# Minibinder edits against an orphan protein

The target is an orphan protein, possibly a single domain of it: MTTIKDQDHSKNQQLLRNIVLHAVDQANFTIKNLAKRPTVAMLMECENCLTDFMPVVQMIAVDHIEYAPVYDQMATALDAAQIHGEPVLIELN

Starting minibinder: MTKEQIEIIIKVIEKGMATFSRLVSEIQEMKDKGEGYNEDMKEFKEGLKLRISTLQSIKDSLEAA

The predicted pose of the binder on its target:
């Protein structure tokens, strides 16, 4: 039987997952739009927002090791897209 | 998460939503002027709106926690 404490734990885990999922989704959004070149200024603002959000993922990963690889995956994929123009999307398992 | 961690995340979310909202407005101006607005820019604008909505939902959940 699920207790109130078990429900609160599950809701906290889902919230953390939703935050990391958004970070991955934002990275994929930025990578995809790097290839389309909307404008340099708009793209830089998206990159800055992503850069602001990456430490959030790192902070979550301190207590939730399952997210530790996500930060490195995002950084690597963004670098590949910026340097080579190759949109390699990230999956969150 | 600690209260301090939640506050940090909320501030990042707020900054992101403000940035995306400004970009949406800039793209809408491009559409109104008929300059630089195409299917790629339309898709970009709609993607920004979706991310604003997602960020608002996360913020609401963090504030309720």
């Amino acid at each position: 039987m699920t207790t109130i404490k078990d429900q609160d734990h599950s809701k906290n885990q889902q919230l953390l997952r939703n935050i990391v999922l958004h970070a991955v989704d934002q990275a994929n959004f930025t990578i995809k739009n790097l290839a389309k070149r909307p404008t340099v200024a708009m793209l830089m603002e998206c990159e800055n927002c992503l850069t602001d959000f990456m430490p959030v993922v790192q902070m979550i990963a301190v207590d939730h090791i399952e997210y530790a690889p996500v930060y490195d995956q995002m950084a690597t994929a963004l670098d590949a897209a910026q340097i080579h123009g190759e949109p390699v999307l990230i999956e969150l398992n | 998460m600690t209260k301090e961690q939640i506050e940090i995340i909320i501030k990042v979310i707020e900054k992101g939503m403000a940035t995306f909202s400004r970009l949406v407005s800039e793209i809408q101006e491009m559409k109104d002027k008929g300059e630089g607005y195409n299917e790629d820019m339309k898709e970009f604008k709609e993607g920004l709106k979706l991310r604003i909505s997602t960020l608002q939902s996360i913020k609401d959940s963090l504030e309720a926690a």

All structures and binding effects described here are computed predictions, not measurements.

## Mutant 1: p.Asp40Trp

Against the starting design, p.Asp40Trp is predicted to bind better. Asp40, in the binder's second helix, rests against target Lys36. Tryptophan keeps that contact and also lies against target Asn33, forming a hydrogen bond with it. The large ring probably covers this polar patch well enough to offset the packing lost elsewhere, at target Pro38 and Asp52. This mutant becomes the incumbent, the best design so far and the basis for the next edit.

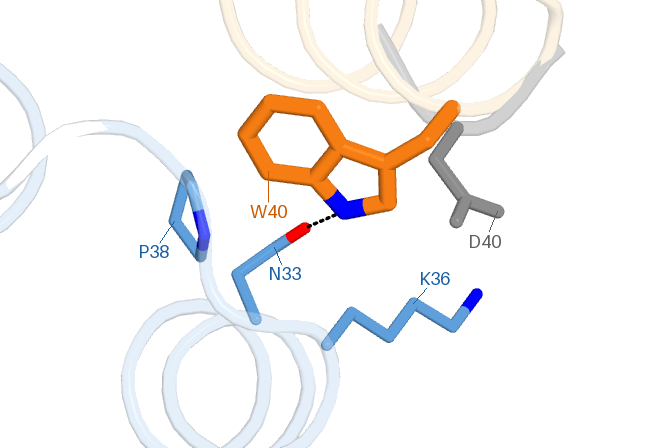
p.Asp40Trp beside target Asn33, Lys36 and Pro38, with the old side chain gray, the new one orange and target residues blue. The close-ups each come from a single predicted structure, whose polar contacts are dashed; the text counts only contacts that most of the models share.

## Mutant 2: p.Met1Trp

p.Met1Trp leaves the binder's predicted hold on the target far looser than the incumbent's. Met1, in the binder's N-terminal loop, touches target Leu16, while tryptophan reaches target Ile19 and Ile60 as well. The added hydrophobic contacts do not explain the loss. Met1 stays.

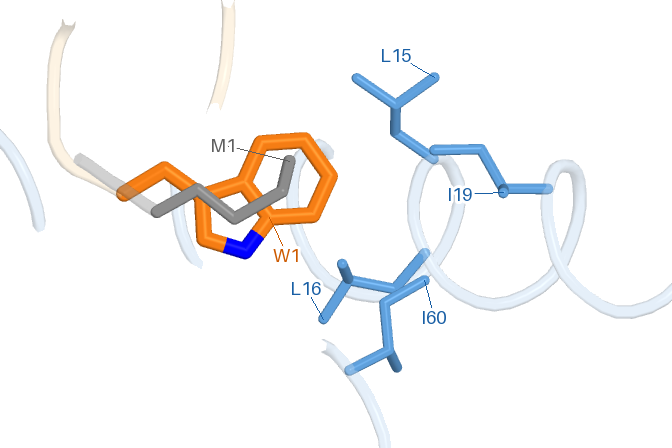
p.Met1Trp with target Leu15, Leu16, Ile19 and Ile60.

## Mutant 3: p.Leu23Ile

The computed binding outlook for p.Leu23Ile is positive relative to the incumbent. Both side chains sit in the first helix against target Met42 and Glu45. With the partners unchanged, the contacts offer no clear cause, though branching nearer the backbone may fit this surface more snugly. The incumbent is now p.Leu23Ile+p.Asp40Trp.

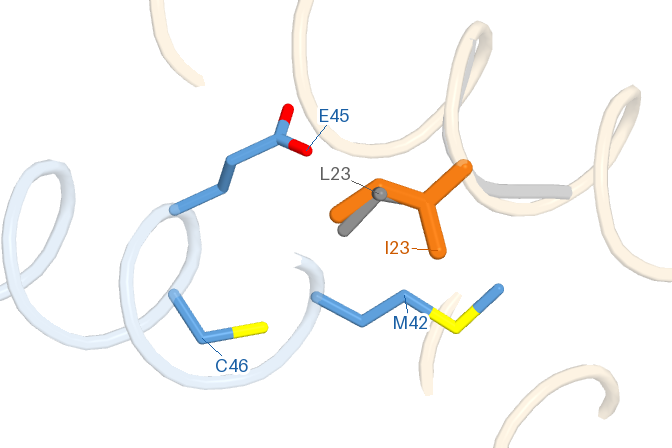
p.Leu23Ile with target Met42, Glu45 and Cys46.

## Mutant 4: p.Thr19Val

Compared with the incumbent, p.Thr19Val is predicted to be equivalent. Threonine and valine both meet target Cys49 from the first helix, which suggests that the hydroxyl contributes little. Elsewhere, binder Trp40 trades a contact it has in the incumbent, with target Pro38, for one with Arg37. Thr19 is kept.

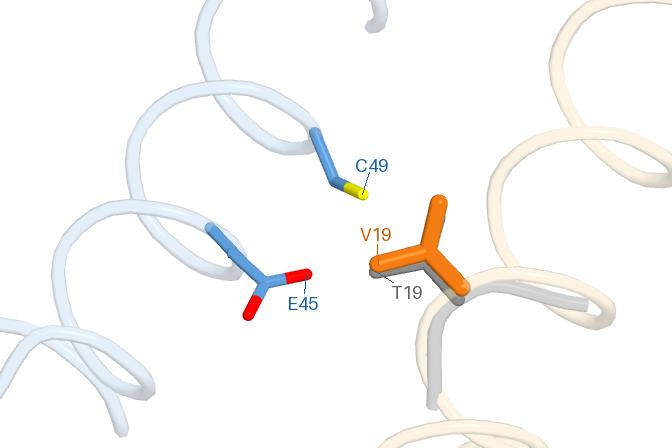
p.Thr19Val with target Glu45 and Cys49.

## Mutant 5: p.Ala65Leu

p.Ala65Leu leaves the modelled hold about where the incumbent has it. The binder's C-terminal alanine has no lasting contact with the target, whereas leucine reaches target Leu15. A contact made from a chain end may be too mobile to add much. The edit is not carried forward.

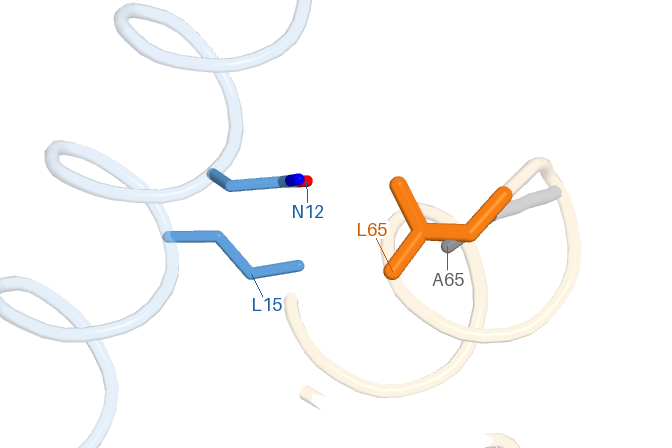
p.Ala65Leu with target Asn12 and Leu15.

## Mutant 6: p.Glu26Lys

For p.Glu26Lys, the predicted binding outlook is neutral. Glu26, in the binder's first helix, lies near target Glu45, another negative charge. Lysine removes that pairing but only grazes target Met42 and forms no salt bridge. The apparent repulsion probably costs little, perhaps because water screens it. The incumbent stands.

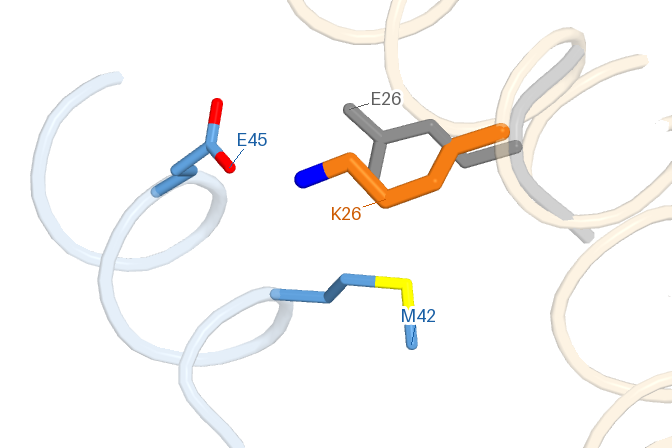
p.Glu26Lys with target Met42 and Glu45.

## Mutant 7: p.Phe20Ile

Set against the incumbent, p.Phe20Ile is predicted to bind far worse. The phenylalanine ring extends from the first helix onto target Gln26 and Cys49, while isoleucine hardly reaches Cys49. Binder Val12 and Ile13 also lose contact with target Asp52 and Phe53, respectively. Hydrophobicity alone seems insufficient here without the ring's reach and flat face. Phe20 stays.

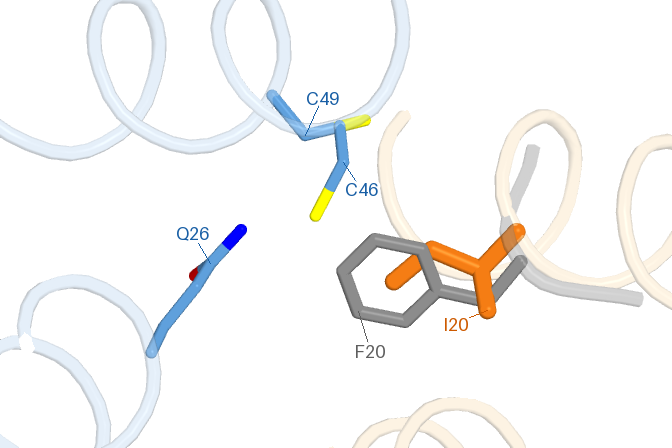
p.Phe20Ile with target Gln26, Cys46 and Cys49.

## Mutant 8: p.Glu26Asp

With p.Glu26Asp, the expected hold remains much like the incumbent's. The shorter acid no longer sits close to target Glu45 and just brushes target Met42. Since lysine makes no clear difference either, binder position 26 appears largely indifferent to charge. Glu26 is retained.

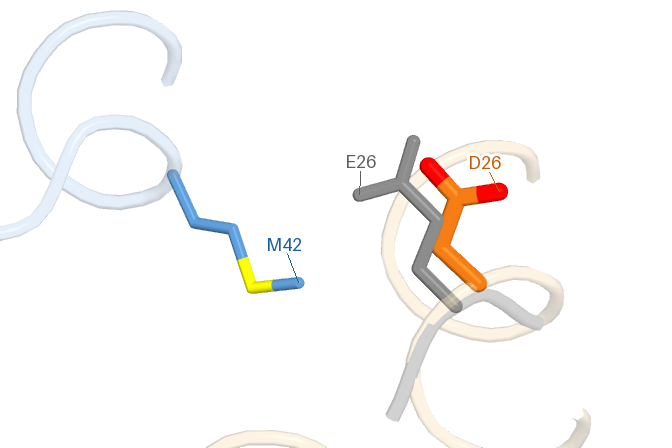
p.Glu26Asp with target Met42.

## Mutant 9: p.Trp40Asp

The reversion p.Trp40Asp has a negative computed binding outlook. In the incumbent, tryptophan hydrogen-bonds to target Asn33 and covers Asn33, Lys36 and Pro38. Aspartate keeps only a faint touch on Lys36, and the return of binder Met41 to target Pro38 does not compensate. The predicted benefit of Trp40 therefore persists alongside binder Ile23, and both remain.

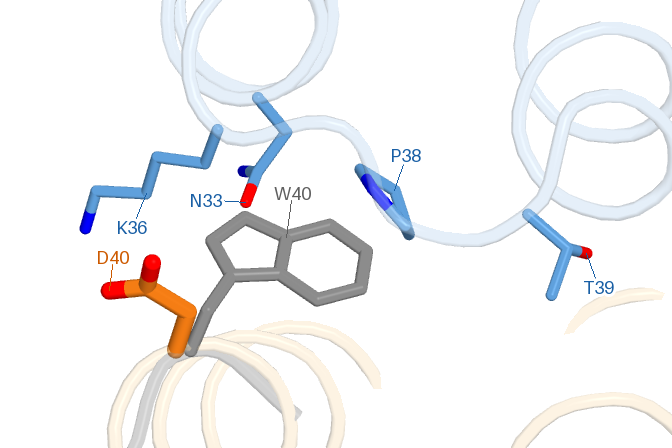
p.Trp40Asp with target Asn33, Lys36, Pro38 and Thr39.

## Mutant 10: p.Leu48Glu

Versus the incumbent, p.Leu48Glu comes out far worse in the prediction. Leucine in the second helix leans on target Phe29, whereas glutamate makes only marginal contact with target Phe29 and Cys46. Binder Phe44 also loses target Asn33. The likely cost is a charge placed where a nonpolar side chain covers an aromatic ring. Leu48 stays.

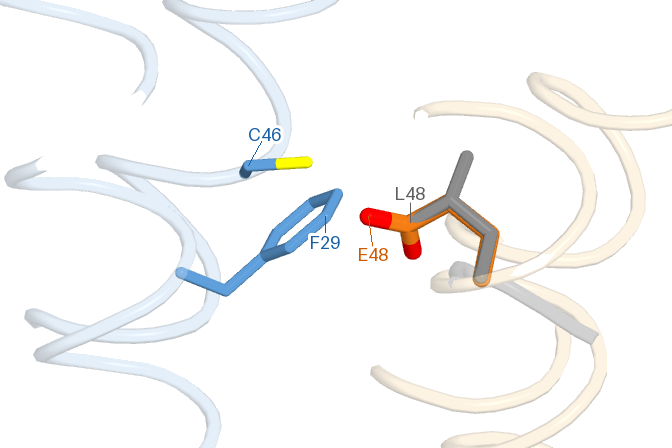
p.Leu48Glu with target Phe29 and Cys46.

## Mutant 11: p.Arg51Glu

p.Arg51Glu greatly loosens the predicted hold relative to the incumbent. Arg51, in the binder's second helix, forms a salt bridge with target Asp25 and lies along His22 and Phe29. Glutamate touches target His22 and Gln26 but gives up the bridge and the Phe29 contact. Charge and length change together, so either or both could account for the loss. Arg51 is kept.

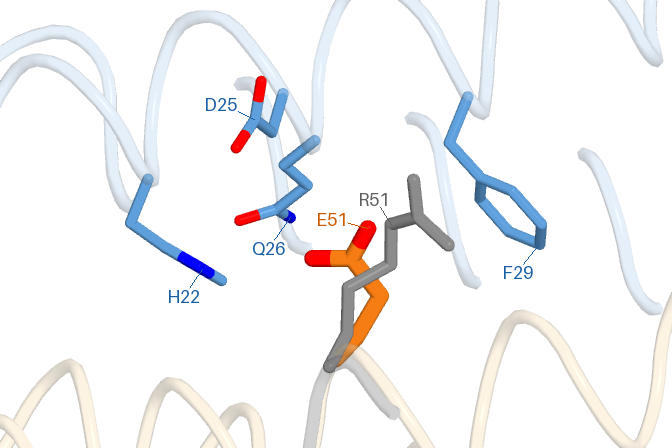
p.Arg51Glu with target His22, Asp25, Gln26 and Phe29.

## Mutant 12: p.Ile8Val

The modelled binding outlook for p.Ile8Val is neutral. In the incumbent, this first-helix isoleucine only skims target Met59, and the smaller valine has no consistent partner. There is apparently little to lose here. Binder Trp40 exchanges target Pro38 for Arg37 and Leu43, with no evident benefit. The incumbent is unchanged.

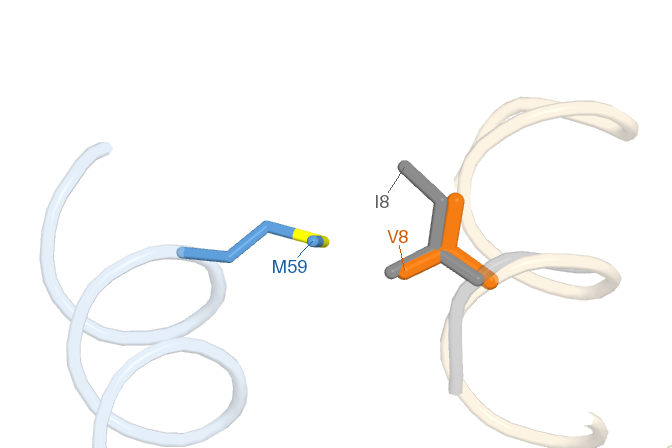
p.Ile8Val with target Met59.

## Mutant 13: p.Gly47Asp

Relative to the incumbent, p.Gly47Asp is expected to bind far worse. Glycine in the second helix scarcely meets target Phe29, while aspartate presses against it. Binder Arg51, a turn away, loses its salt bridge to target Asp25 and its contact with His22, and instead engages the Asp25 backbone and target Gln26. The new acid may crowd the ring, divert the arginine, or both. Gly47 stays.

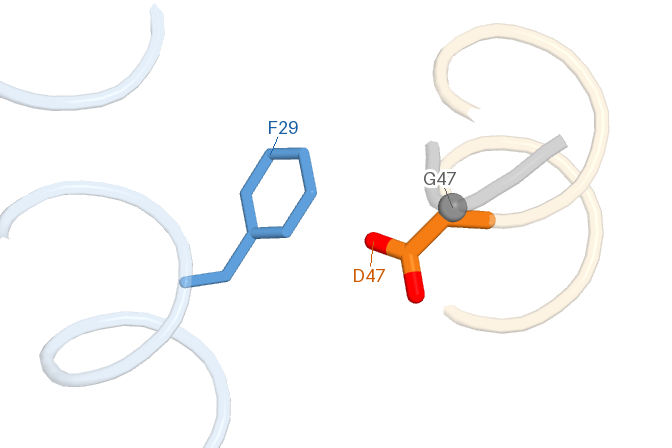
p.Gly47Asp with target Phe29.

## Mutant 14: p.Gly16Asn

p.Gly16Asn makes the predicted hold tighter than the incumbent's. Glycine in the first helix has minimal contact with target Cys49. Asparagine settles against that residue and hydrogen-bonds to its backbone and to target Gln26. The amide plausibly fills a gap while satisfying polar groups, outweighing the contacts that binder Val12 and Ile13 lose with target Asp52 and Phe53.

Binder Trp40 again shifts from target Pro38 to Arg37, but that shift also accompanies neutral and unfavorable edits, so it is an unlikely cause. The incumbent becomes p.Gly16Asn+p.Leu23Ile+p.Asp40Trp.

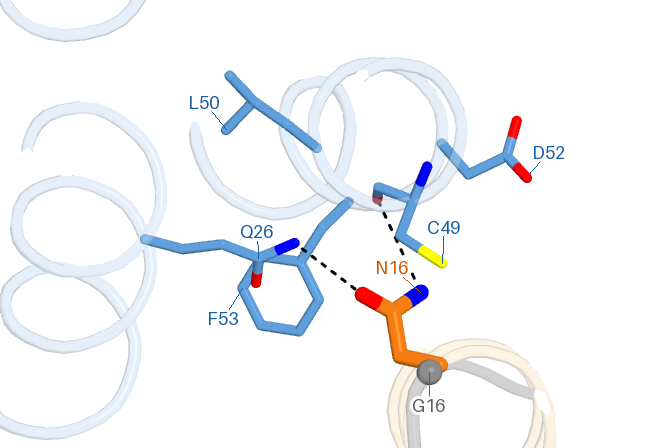
p.Gly16Asn with target Gln26, Cys49, Leu50, Asp52 and Phe53.

## Mutant 15: p.Phe44Ser

p.Phe44Ser has a strongly negative predicted binding outlook against the new incumbent. From the second helix, phenylalanine spans target Phe29, Asn33, Met42 and Leu43. Serine retains only a glancing contact with Phe29, probably leaving a hollow over a mostly hydrophobic patch. A new contact between binder Ile8 and target Met59 does not make up for it. Phe44 is retained.

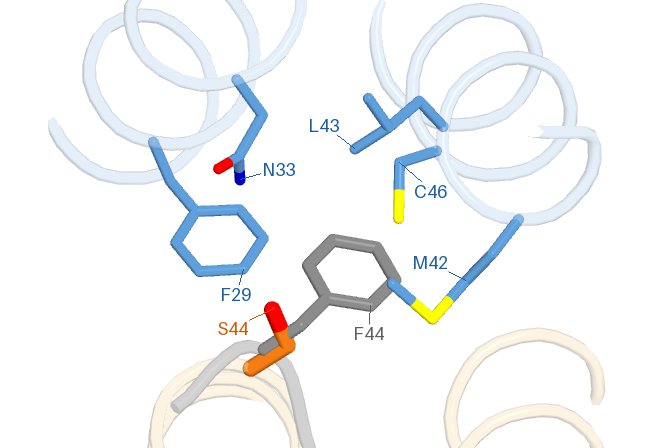
p.Phe44Ser with target Phe29, Asn33, Met42, Leu43 and Cys46.

## Mutant 16: p.Ile23Tyr

Next to the incumbent, p.Ile23Tyr is computed to bind worse. Tyrosine touches target Met42 and Glu45 as isoleucine does, but binder Arg22 loses its salt bridge to Glu45, and binder Glu26 is no longer near that acid. The bulky ring may disturb the arrangement around Glu45. Ile23 stays.

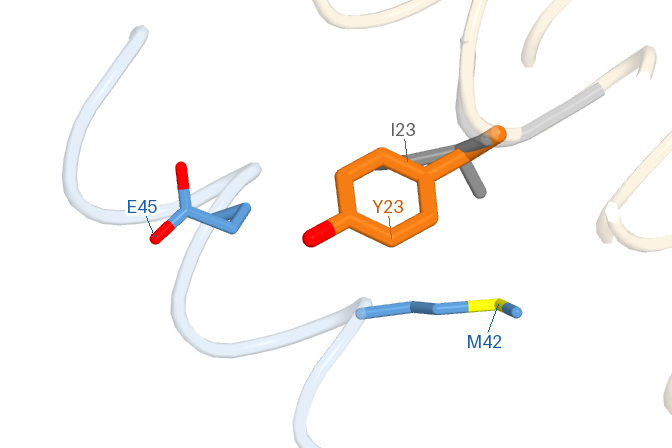
p.Ile23Tyr with target Met42 and Glu45.

## Mutant 17: p.Ile23His

p.Ile23His leaves the modelled hold looser than the incumbent's. Histidine keeps target Met42 and Glu45 as partners and adds a hydrogen bond to Glu45, while binder Met41 loses target Met42. The salt bridge from binder Arg22 survives, so its loss cannot explain both ring substitutions. Taken with leucine and tyrosine, this suggests that the site prefers isoleucine's compact, branched shape. The edit is dropped.

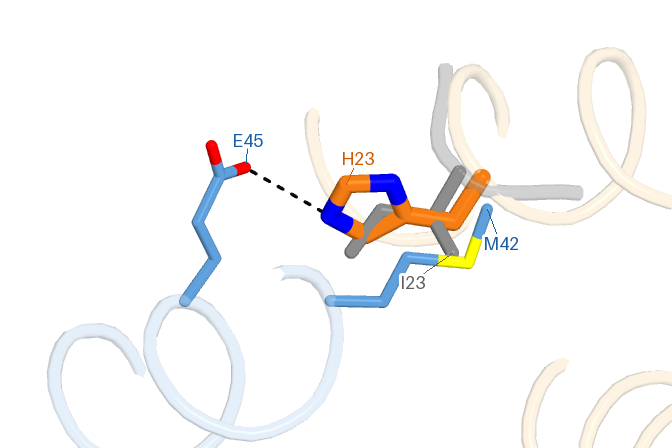
p.Ile23His with target Met42 and Glu45.

## Mutant 18: p.Ile8Val

Repeated with binder Asn16 present, p.Ile8Val again has a neutral predicted binding outlook. This time valine rests on target Met59, which the incumbent's isoleucine only grazes. The outcome is alike with or without that contact, suggesting that it matters little. Ile8 is kept.

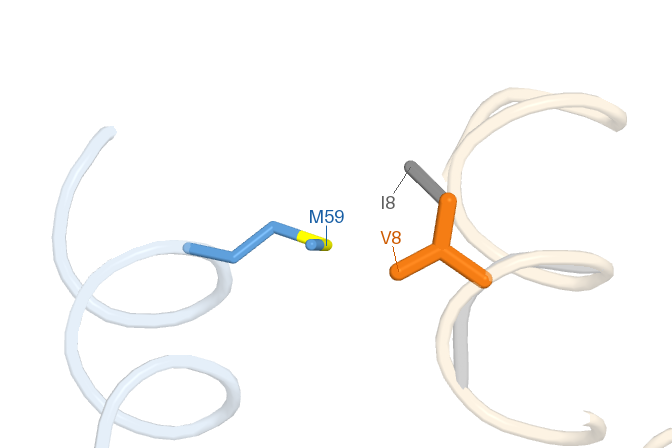
p.Ile8Val beside target Met59.

## Mutant 19: p.Thr19Ile

Against the incumbent, p.Thr19Ile is predicted to bind about equally well. Isoleucine sits on target Cys49 just as threonine does. Threonine, valine and isoleucine all branch at the beta carbon, and neither the hydroxyl nor the extra bulk seems to matter among them. Thr19 stays.

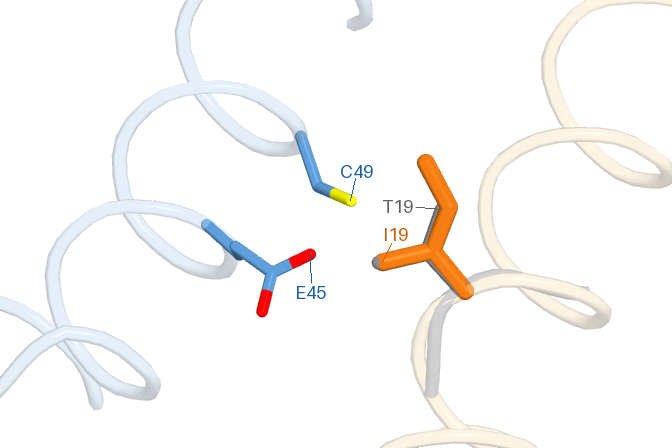
p.Thr19Ile with target Glu45 and Cys49.

## The resulting design

The best design overall is p.Gly16Asn+p.Leu23Ile+p.Asp40Trp. It is predicted to bind far better than the starting design, and its interface is modelled with confidence.

Final sequence: MTKEQIEIIIKVIEKNMATFSRIVSEIQEMKDKGEGYNEWMKEFKEGLKLRISTLQSIKDSLEAA

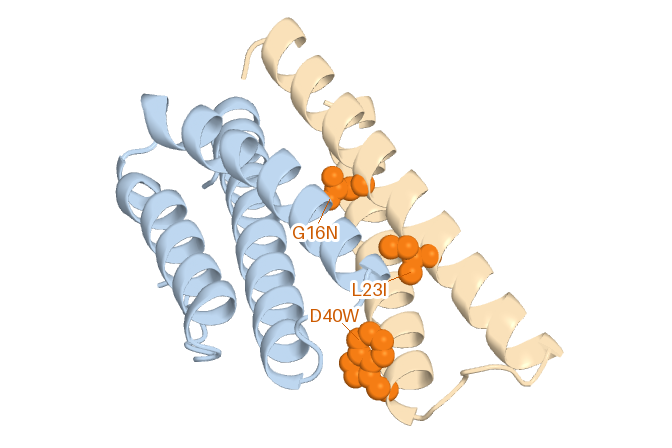
The whole final complex, with the target pale blue, the binder pale orange and the side chains of p.Gly16Asn+p.Leu23Ile+p.Asp40Trp as orange spheres.

## What this target wants from a binder

On the binder's second helix, the predictions favor close cover of target Phe29 and its surroundings. That means a large hydrophobic ring at position 44, a nonpolar side chain such as leucine at 48, and arginine at 51 to pair with target Asp25. Glycine is strongly preferred to aspartate at 47. Tryptophan at 40 extends the interface over target Asn33 and Lys36.

On the first helix, they favor phenylalanine at 20 against target Gln26 and Cys49, asparagine at 16 to hydrogen-bond with the same pair, and isoleucine at 23 against target Met42 and Glu45. Binder positions 8, 19, 26 and 65 tolerate the substitutions tried, without predicted gain.

The predictions argue against acids at binder positions 40, 47, 48 and 51, smaller replacements for the rings at 20 and 44, rings at 23, and tryptophan at 1. An added contact or hydrogen bond does not reliably improve predicted binding, so each edit is best judged together with what its neighbors lose.